# Substitutions in a minibinder against Mucin-6

The binder covers a patch of human Mucin-6 (MUC6) where strands present mostly nonpolar side chains, along with a few small polar ones and a lysine. Nearby loops add an aspartate and glycine-containing stretches of backbone.

Target sequence: GHCSLEGGSFVTTFDARPYRFHGTCTYILLQSPQLPEDGALMAVYDKSGVSHSETSLVAVVYLSRQDKIVISQDEVVTNNGEAKWLPYKTRNITVFRQTSTHLQMATSFGLELVVQLRPIFQAYVTVGPQFRGQTRGLCGNFNGDTTDDFTTSMGIAEGTASLFVDSWRAGNCPAALERETDPCS

Starting design, a helical minibinder of 89 residues: DTLRKLARLLYWLAVVLMWEAERAFEAGNFEEAFRLAEEAGELIEYAIKLAEEAIKEGDTDPETEELLKEAEKLAKEVERFIAKVAEEL

In silico complex, binder last:
Amino acid sequence: GHCSLEGGSFVTTFDARPYRFHGTCTYILLQSPQLPEDGALMAVYDKSGVSHSETSLVAVVYLSRQDKIVISQDEVVTNNGEAKWLPYKTRNITVFRQTSTHLQMATSFGLELVVQLRPIFQAYVTVGPQFRGQTRGLCGNFNGDTTDDFTTSMGIAEGTASLFVDSWRAGNCPAALERETDPCS
Amino acid sequence: DTLRKLARLLYWLAVVLMWEAERAFEAGNFEEAFRLAEEAGELIEYAIKLAEEAIKEGDTDPETEELLKEAEKLAKEVERFIAKVAEEL
């Protein structure tokens, strides 16, 4: 299964459903019982310049009880708050520079993350077949059916991306207040 | 610039850990809530130190002062949460 996060806040789910959203928050991309130690993959979005309605990916975060890995658009990689030289390894995870423009996080549990640093910060999530029907978050449920990929954190299938995305916020980010300060309404 | 950006990333991670700590507390998992909040507090203190260092090195970007203020506010919230959780342990 493949999920992509591309410029302009475009997402394509594991079931190939494309959508776009605008937000300045941390969002849950992927949760699954297949990820050890309560693992989750998250994406951080921030404003992308002159317009409050334009947002872009600024970091990807992998969280578990053992590892808290942040990969930023500035090529800074941290684990548990400490900056890391690449390549580095933990028990189940290796992070390395794939090319001059791409970093890779490879794991023993079927998750692979590739991050494009230039020209635009983008992320590509790949999961093995054991994840089929076992995922939730912005990357969808990986069940082969695009009609329910917009399932909220409460388990409700929505017809629009905005309600779905809003339900997957993780952190203290008052989306309504951020919209109230947007000069382009 | 580099110090401010790292501090912002650590701040974002601390916010997420506190969000998880609060849910663990609501579920009655007080040892987990305590552990997550302590970890968040360590990250926030590091973020504060990095933001302060950026200012000393000549970073005049107003985002850096805002980050420092946000991080100091969050640090106080984490301390209060840890005290609350400790009463349940």
């Amino acid at each position: 299964g493949h999920c992509s996060l591309e410029g302009g806040s475009f997402v394509t789910t594991f079931d190939a459903r494309p959508y776009r959203f605008h937000g300045t928050c941390t969002y849950i991309l992927l949760q699954s019982p297949q990820l050890p130690e309560d693992g989750a993959l998250m994406a951080v979005y921030d404003k992308s310049g002159v317009s409050h309605s334009e947002t872009s990916l600024v970091a990807v975060v992998y969280l578990s009880r053992q590892d808290k890995i942040v990969i930023s658009q500035d090529e800074v990689v941290t684990n548990n708050g400490e900056a890391k030289w690449l390549p580095y390894k933990t028990r189940n995870i290796t992070v390395f520079r794939q090319t001059s423009t791409h970093l890779q996080m490879a794991t023993s549990f079927g998750l692979e993350l590739v991050v494009q640093l230039r020209p635009i910060f983008q992320a590509y999530v790949t999961v093995g077949p054991q994840f089929r029907g076992q995922t939730r978050g912005l990357c969808g449920n990986f069940n082969g059916d695009t009609t329910d990929d917009f399932t909220t954190s409460m388990g409700i299938a929505e017809g629009t991306a905005s309600l779905f995305v809003d339900s997957w916020r993780a952190g203290n980010c008052p989306a309504a207040l951020e919209r109230e300060t947007d000069p382009c309404s | 610039d580099t110090l401010r950006k790292l501090a912002r990333l650590l701040y974002w991670l601390a916010v997420v850990l506190m969000w998880e700590a609060e849910r663990a507390f609501e579920a009655g998992n007080f040892e987990e809530a305590f552990r997550l909040a302590e970890e968040a507090g360590e990250l926030i203190e590091y973020a504060i130190k990095l933001a302060e260092e950026a200012i000393k090195e000549g970073d005049t970007d107003p985002e850096t002062e805002e980050l420092l203020k946000e991080a100091e506010k969050l640090a106080k919230e984490v301390e209060r949460f840890i005290a609350k959780v400790a009463e349940e342990l």

The structures here are modeled rather than measured, so read every effect on binding as a prediction.

The binder's first helix makes most of the starting interface. Its W12 lies against target V44 and V58, and its V16 against target T26, M42 and L63. Binder K5 and E39 form salt bridges with target D74 and K68, respectively.

## V15Y

Would V15Y bind more weakly than the starting design, or more strongly? More weakly, the prediction says. Binder V15, in the first helix, only grazes target G171, and the tyrosine cannot be placed with confidence. The larger ring may lack room beside this loop. The starting design stays.

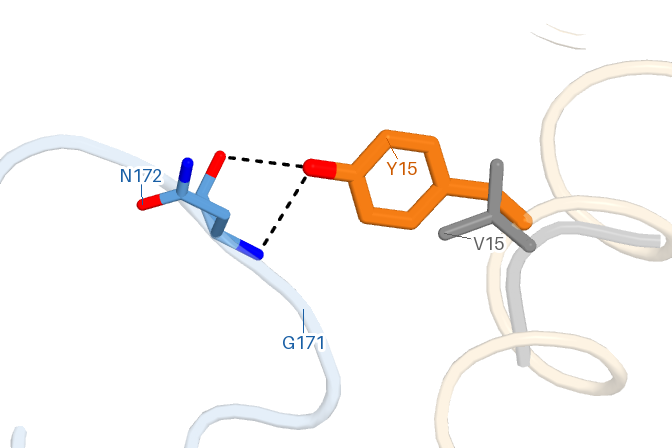
V15Y near target G171 and N172, with the old side chain gray, the new one orange and target residues blue. Only one of the repeated predictions is pictured each time, with dashes for its possible hydrogen bonds; the text counts only contacts that most of the models share.

## L9V/L13I

How does L9V/L13I compare with the starting design? It is predicted to do worse. In the first helix, position 9 keeps target V70 and trades S72 for T78, while position 13 moves from target K68 to V70. The binder shifts, and its E39 no longer rests against K68. Either beta-branched side chain could be responsible, and the pair is dropped.

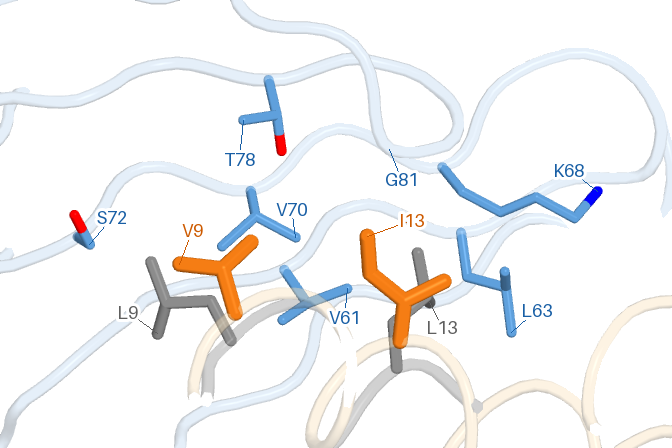
L9V/L13I among target residues including K68, V70, S72 and T78.

## L9V/L50R

Is L9V/L50R a stronger binder? Yes, it is predicted to be, and it becomes the best design so far. Where binder L9 meets target V70 and S72, valine meets V70, V76 and T78, so its compact shape may suit these strands. Position 50, in the second helix, has no lasting target contact with either residue. The contacts point to valine, although this variant does not isolate it.

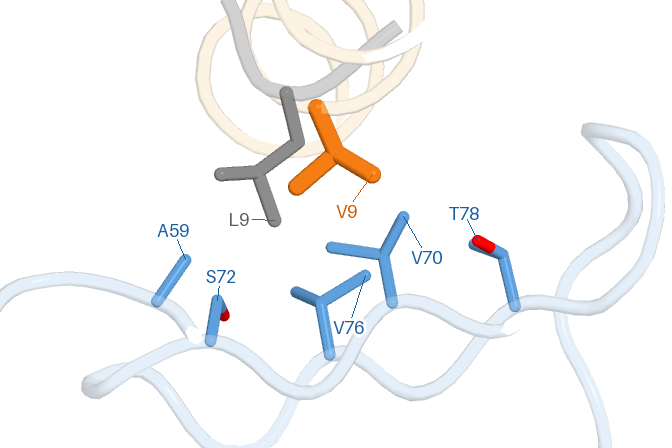
L9V with target A59, V70, S72, V76 and T78.

## W19F/R50L

Would W19F/R50L weaken or strengthen binding? It is predicted to strengthen it greatly, and both substitutions carry forward. In the first helix, F19 touches target I28 and A170 just as tryptophan does, and the restored L50 stays off the target. These contacts do not explain the gain. Leucine may support the binder's own helices better than arginine.

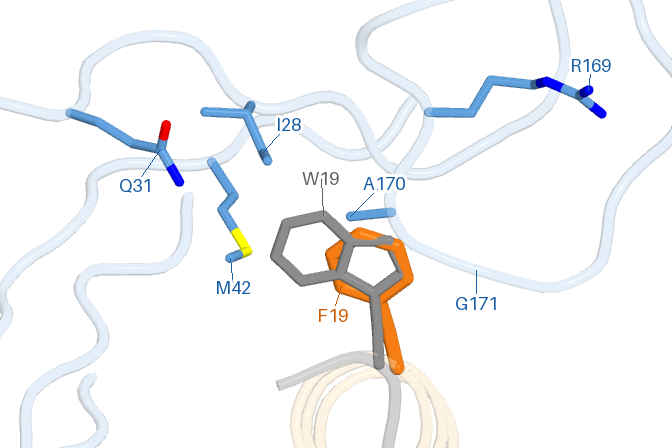
W19F beside target residues including I28, M42 and A170.

## K5N

How does K5N fare against the best design so far? Far worse in the prediction, so lysine stays. In the first helix, K5 lies along target D74, whereas asparagine hydrogen-bonds to it. Binder V9 also loses target V76 and T78 while gaining V77. Binder L17 replaces E20 against target L63, and binder Y46 reaches target G81. The new contacts seem a poor exchange for the long lysine and the earlier fit of V9.

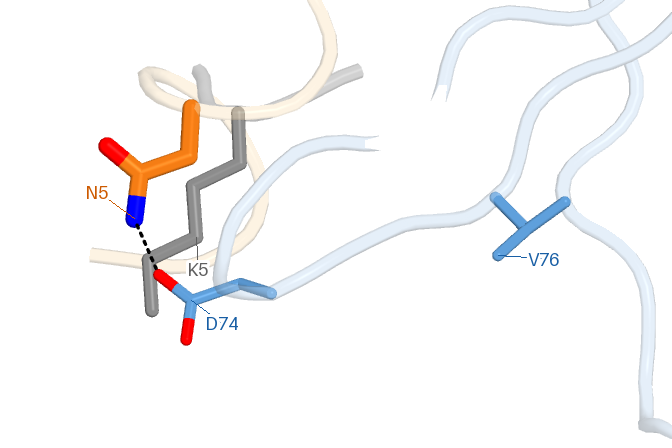
K5N with target D74 and V76.

## F19W/E70R

Does F19W/E70R bind more strongly? Yes, slightly, as computed, and both substitutions are kept. Tryptophan retains target I28 and A170 and adds M42 and G171. In the third helix, R70 brushes target D46 and P174, where glutamate has no regular partner, and binder R8 gains a salt bridge with target D74. The broader ring or the altered charge could account for the small gain.

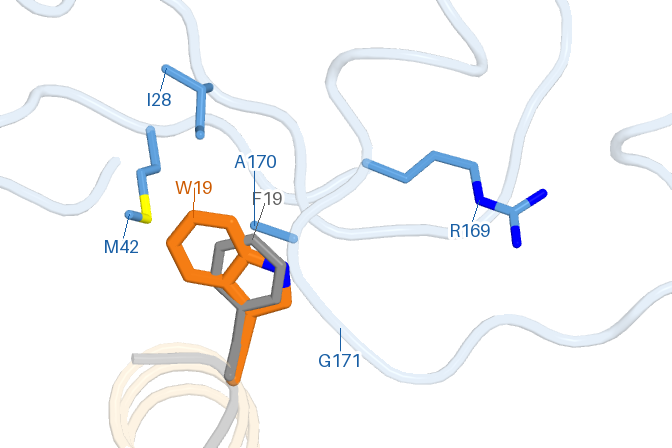
F19W with target I28, M42, R169, A170 and G171.

## R23K/R70E

Would R23K/R70E be weaker or stronger? Probably neither: predicted binding is roughly equal, and the best design so far stands. In the first helix, K23 skims target Q31, a contact arginine lacks, while position 70 leaves target D46 and P174. Binder L17 gains target L63, and binder R8 loses its salt bridge. These changes appear either minor or offsetting.

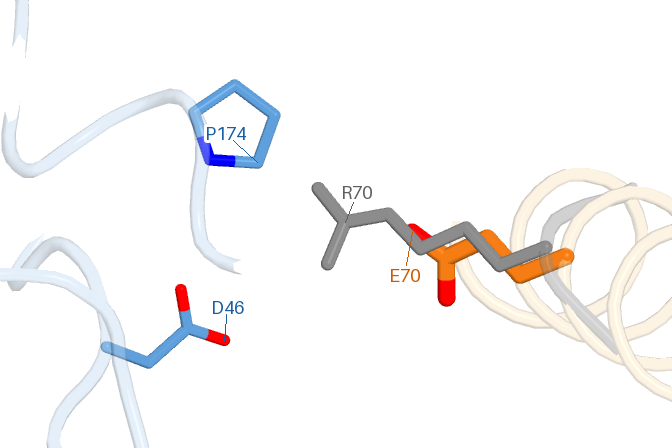
R70E near target D46 and P174.

## L13F/R70E

What does L13F/R70E do to binding? It is expected to weaken it sharply, and the variant is dropped. Binder L13 sits against target K68 and V70; phenylalanine keeps K68 but leaves V70 for N80 and G81. Position 70 again loses its light contacts. Since R70E is tolerated in the previous variant, the likelier cause is a rigid ring that fits less well than leucine.

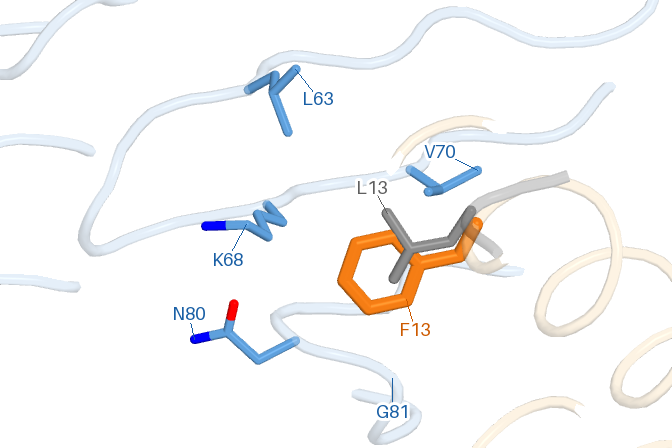
L13F with target L63, K68, V70, N80 and G81.

## R70E/E77Q

Is R70E/E77Q a stronger binder? No, it is predicted to bind about as well, and it is not adopted. Both third-helix positions give up faint contacts, 70 with target D46 and P174, and 77 with target N172. The salt bridge from binder R8 to target D74 also goes, suggesting that none of these contributes much.

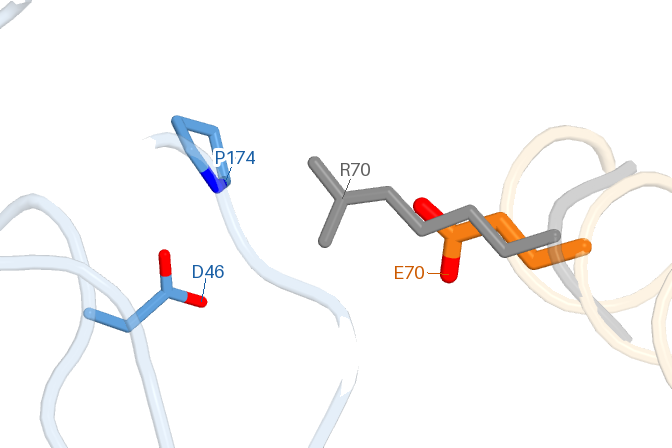
R70E beside target D46 and P174.

## K49E/R70E

Would K49E/R70E bind less tightly or more? A little more tightly, by prediction, making it the best design so far. Position 49, in the second helix, has no consistent target contact as lysine or glutamate. The light contacts of R70 disappear, as does the salt bridge of binder R8. The interface offers no clear reason for the gain, though charge interactions within the binder might contribute.

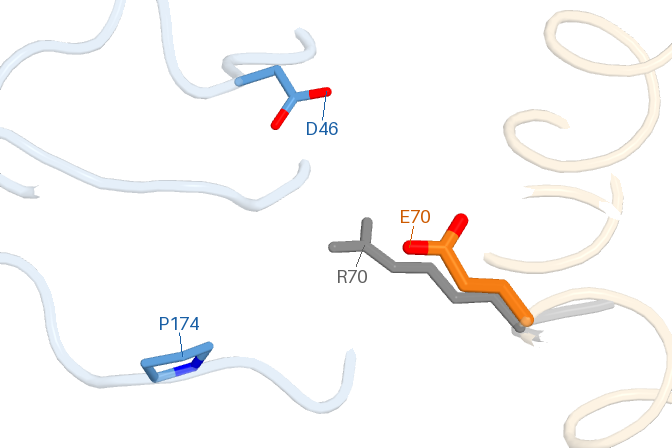
R70E with target D46 and P174.

## Y46R/E70K

How does Y46R/E70K measure up? It is predicted to match the best design so far, which stays. Unlike tyrosine, R46 in the second helix engages the target, hydrogen-bonding to the G81 backbone and pairing with E82. Position 70 remains off the interface. Binder R8 and E32 gain salt bridges with target D74 and R65, and binder W19 gains target M42. The cost of shedding water may cancel the benefit of the polar contacts.

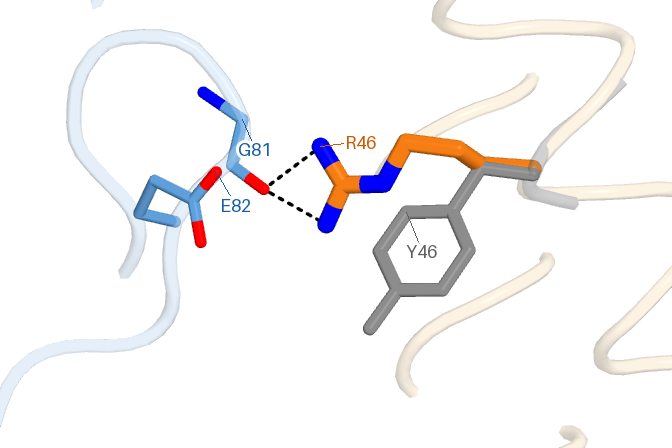
Y46R with target G81 and E82.

## Y11W/E49K

Does Y11W/E49K bind more strongly? No, its predicted binding is weaker, and it is set aside. Neither position 11, in the first helix, nor position 49 holds a target contact before or after. The contacts leave the loss unexplained, and either substitution may contribute.

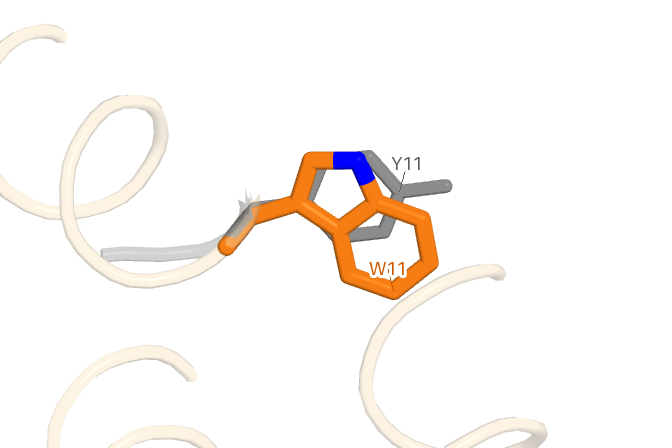
Y11W, with no target residue near enough to draw.

## E49K/L50W

Would E49K/L50W be weaker or stronger? Much weaker, as modeled, so it is dropped. Position 49 stays off the target, but W50, unlike leucine, hydrogen-bonds to the backbone of target G81. The binder shifts: its V9 loses target V76 and T78, and its W12 loses target V58. Binder T2 and L6 gain target D74 and T78, while binder D1 brings a like charge near D74. The bulky tryptophan plausibly displaces the first helix.

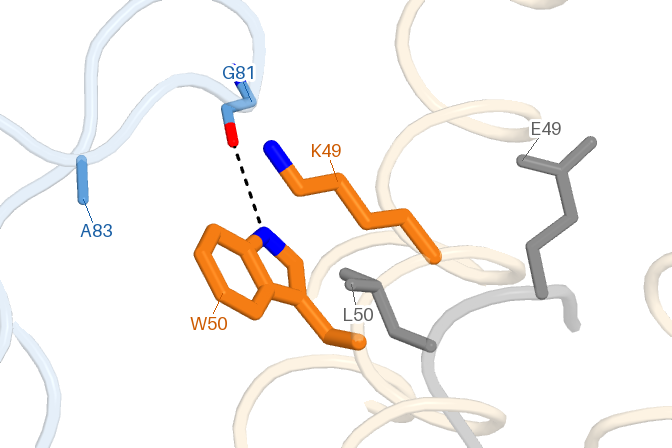
L50W/E49K with target G81 and A83.

## Y46F/E49K

How does Y46F/E49K compare with the best design so far? It is predicted to fall short and is not kept. Binder position 46 loses a hydroxyl and position 49 reverses charge, but neither has a persistent target contact, old or new, to explain the result. E49K appears in three variants that do worse, always with a partner, so its own share is unknown.

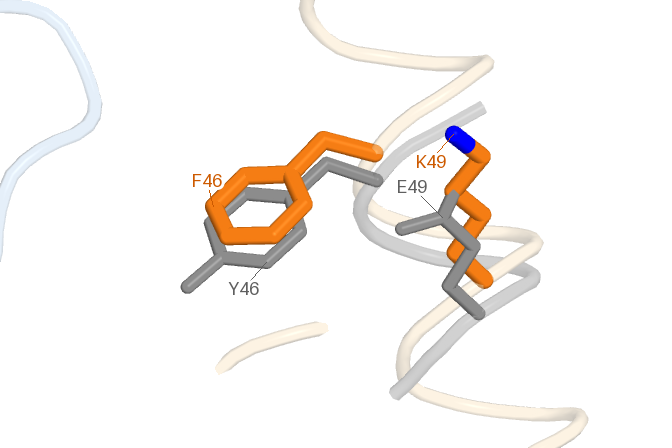
Y46F/E49K, with no target residue near enough to draw.

## The resulting design

The best design overall comes from the K49E/R70E variant. It differs from the start only by L9V/K49E, yet is predicted to bind far better, with a confidently modeled interface.

Final sequence: DTLRKLARVLYWLAVVLMWEAERAFEAGNFEEAFRLAEEAGELIEYAIELAEEAIKEGDTDPETEELLKEAEKLAKEVERFIAKVAEEL

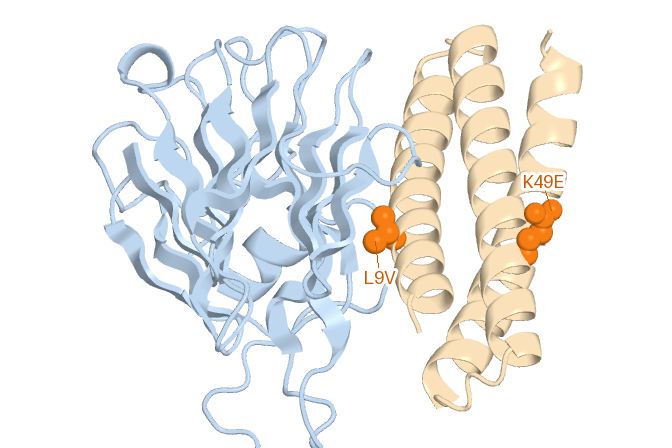
The final complex, with the target pale blue, the binder pale orange and the side chains changed by L9V/K49E as orange spheres.

## What this target wants from a binder

The predictions favor a first helix whose nonpolar side chains closely fit the target's strands: a compact V9 against target V70, V76 and T78, a broad W12 against V44, V58 and A59, and V16 against T26, M42 and L63. Positions 12 and 16 are never varied, so their importance is inferred from contacts alone. Binder L13, L17 and E39 surround target K68, and a long lysine at binder position 5 suits target D74. At position 19, either aromatic residue tried seems workable beside target A170. Away from the interface, the predictions lean toward L50 and E49, though neither is tested alone.

They disfavor asparagine at binder position 5, tyrosine at 15, and variants carrying isoleucine or phenylalanine at 13 or tryptophan at 50. Extra salt bridges bring no reliable predicted gain, so preserving the fit of the first helix appears to matter more than adding polar contacts.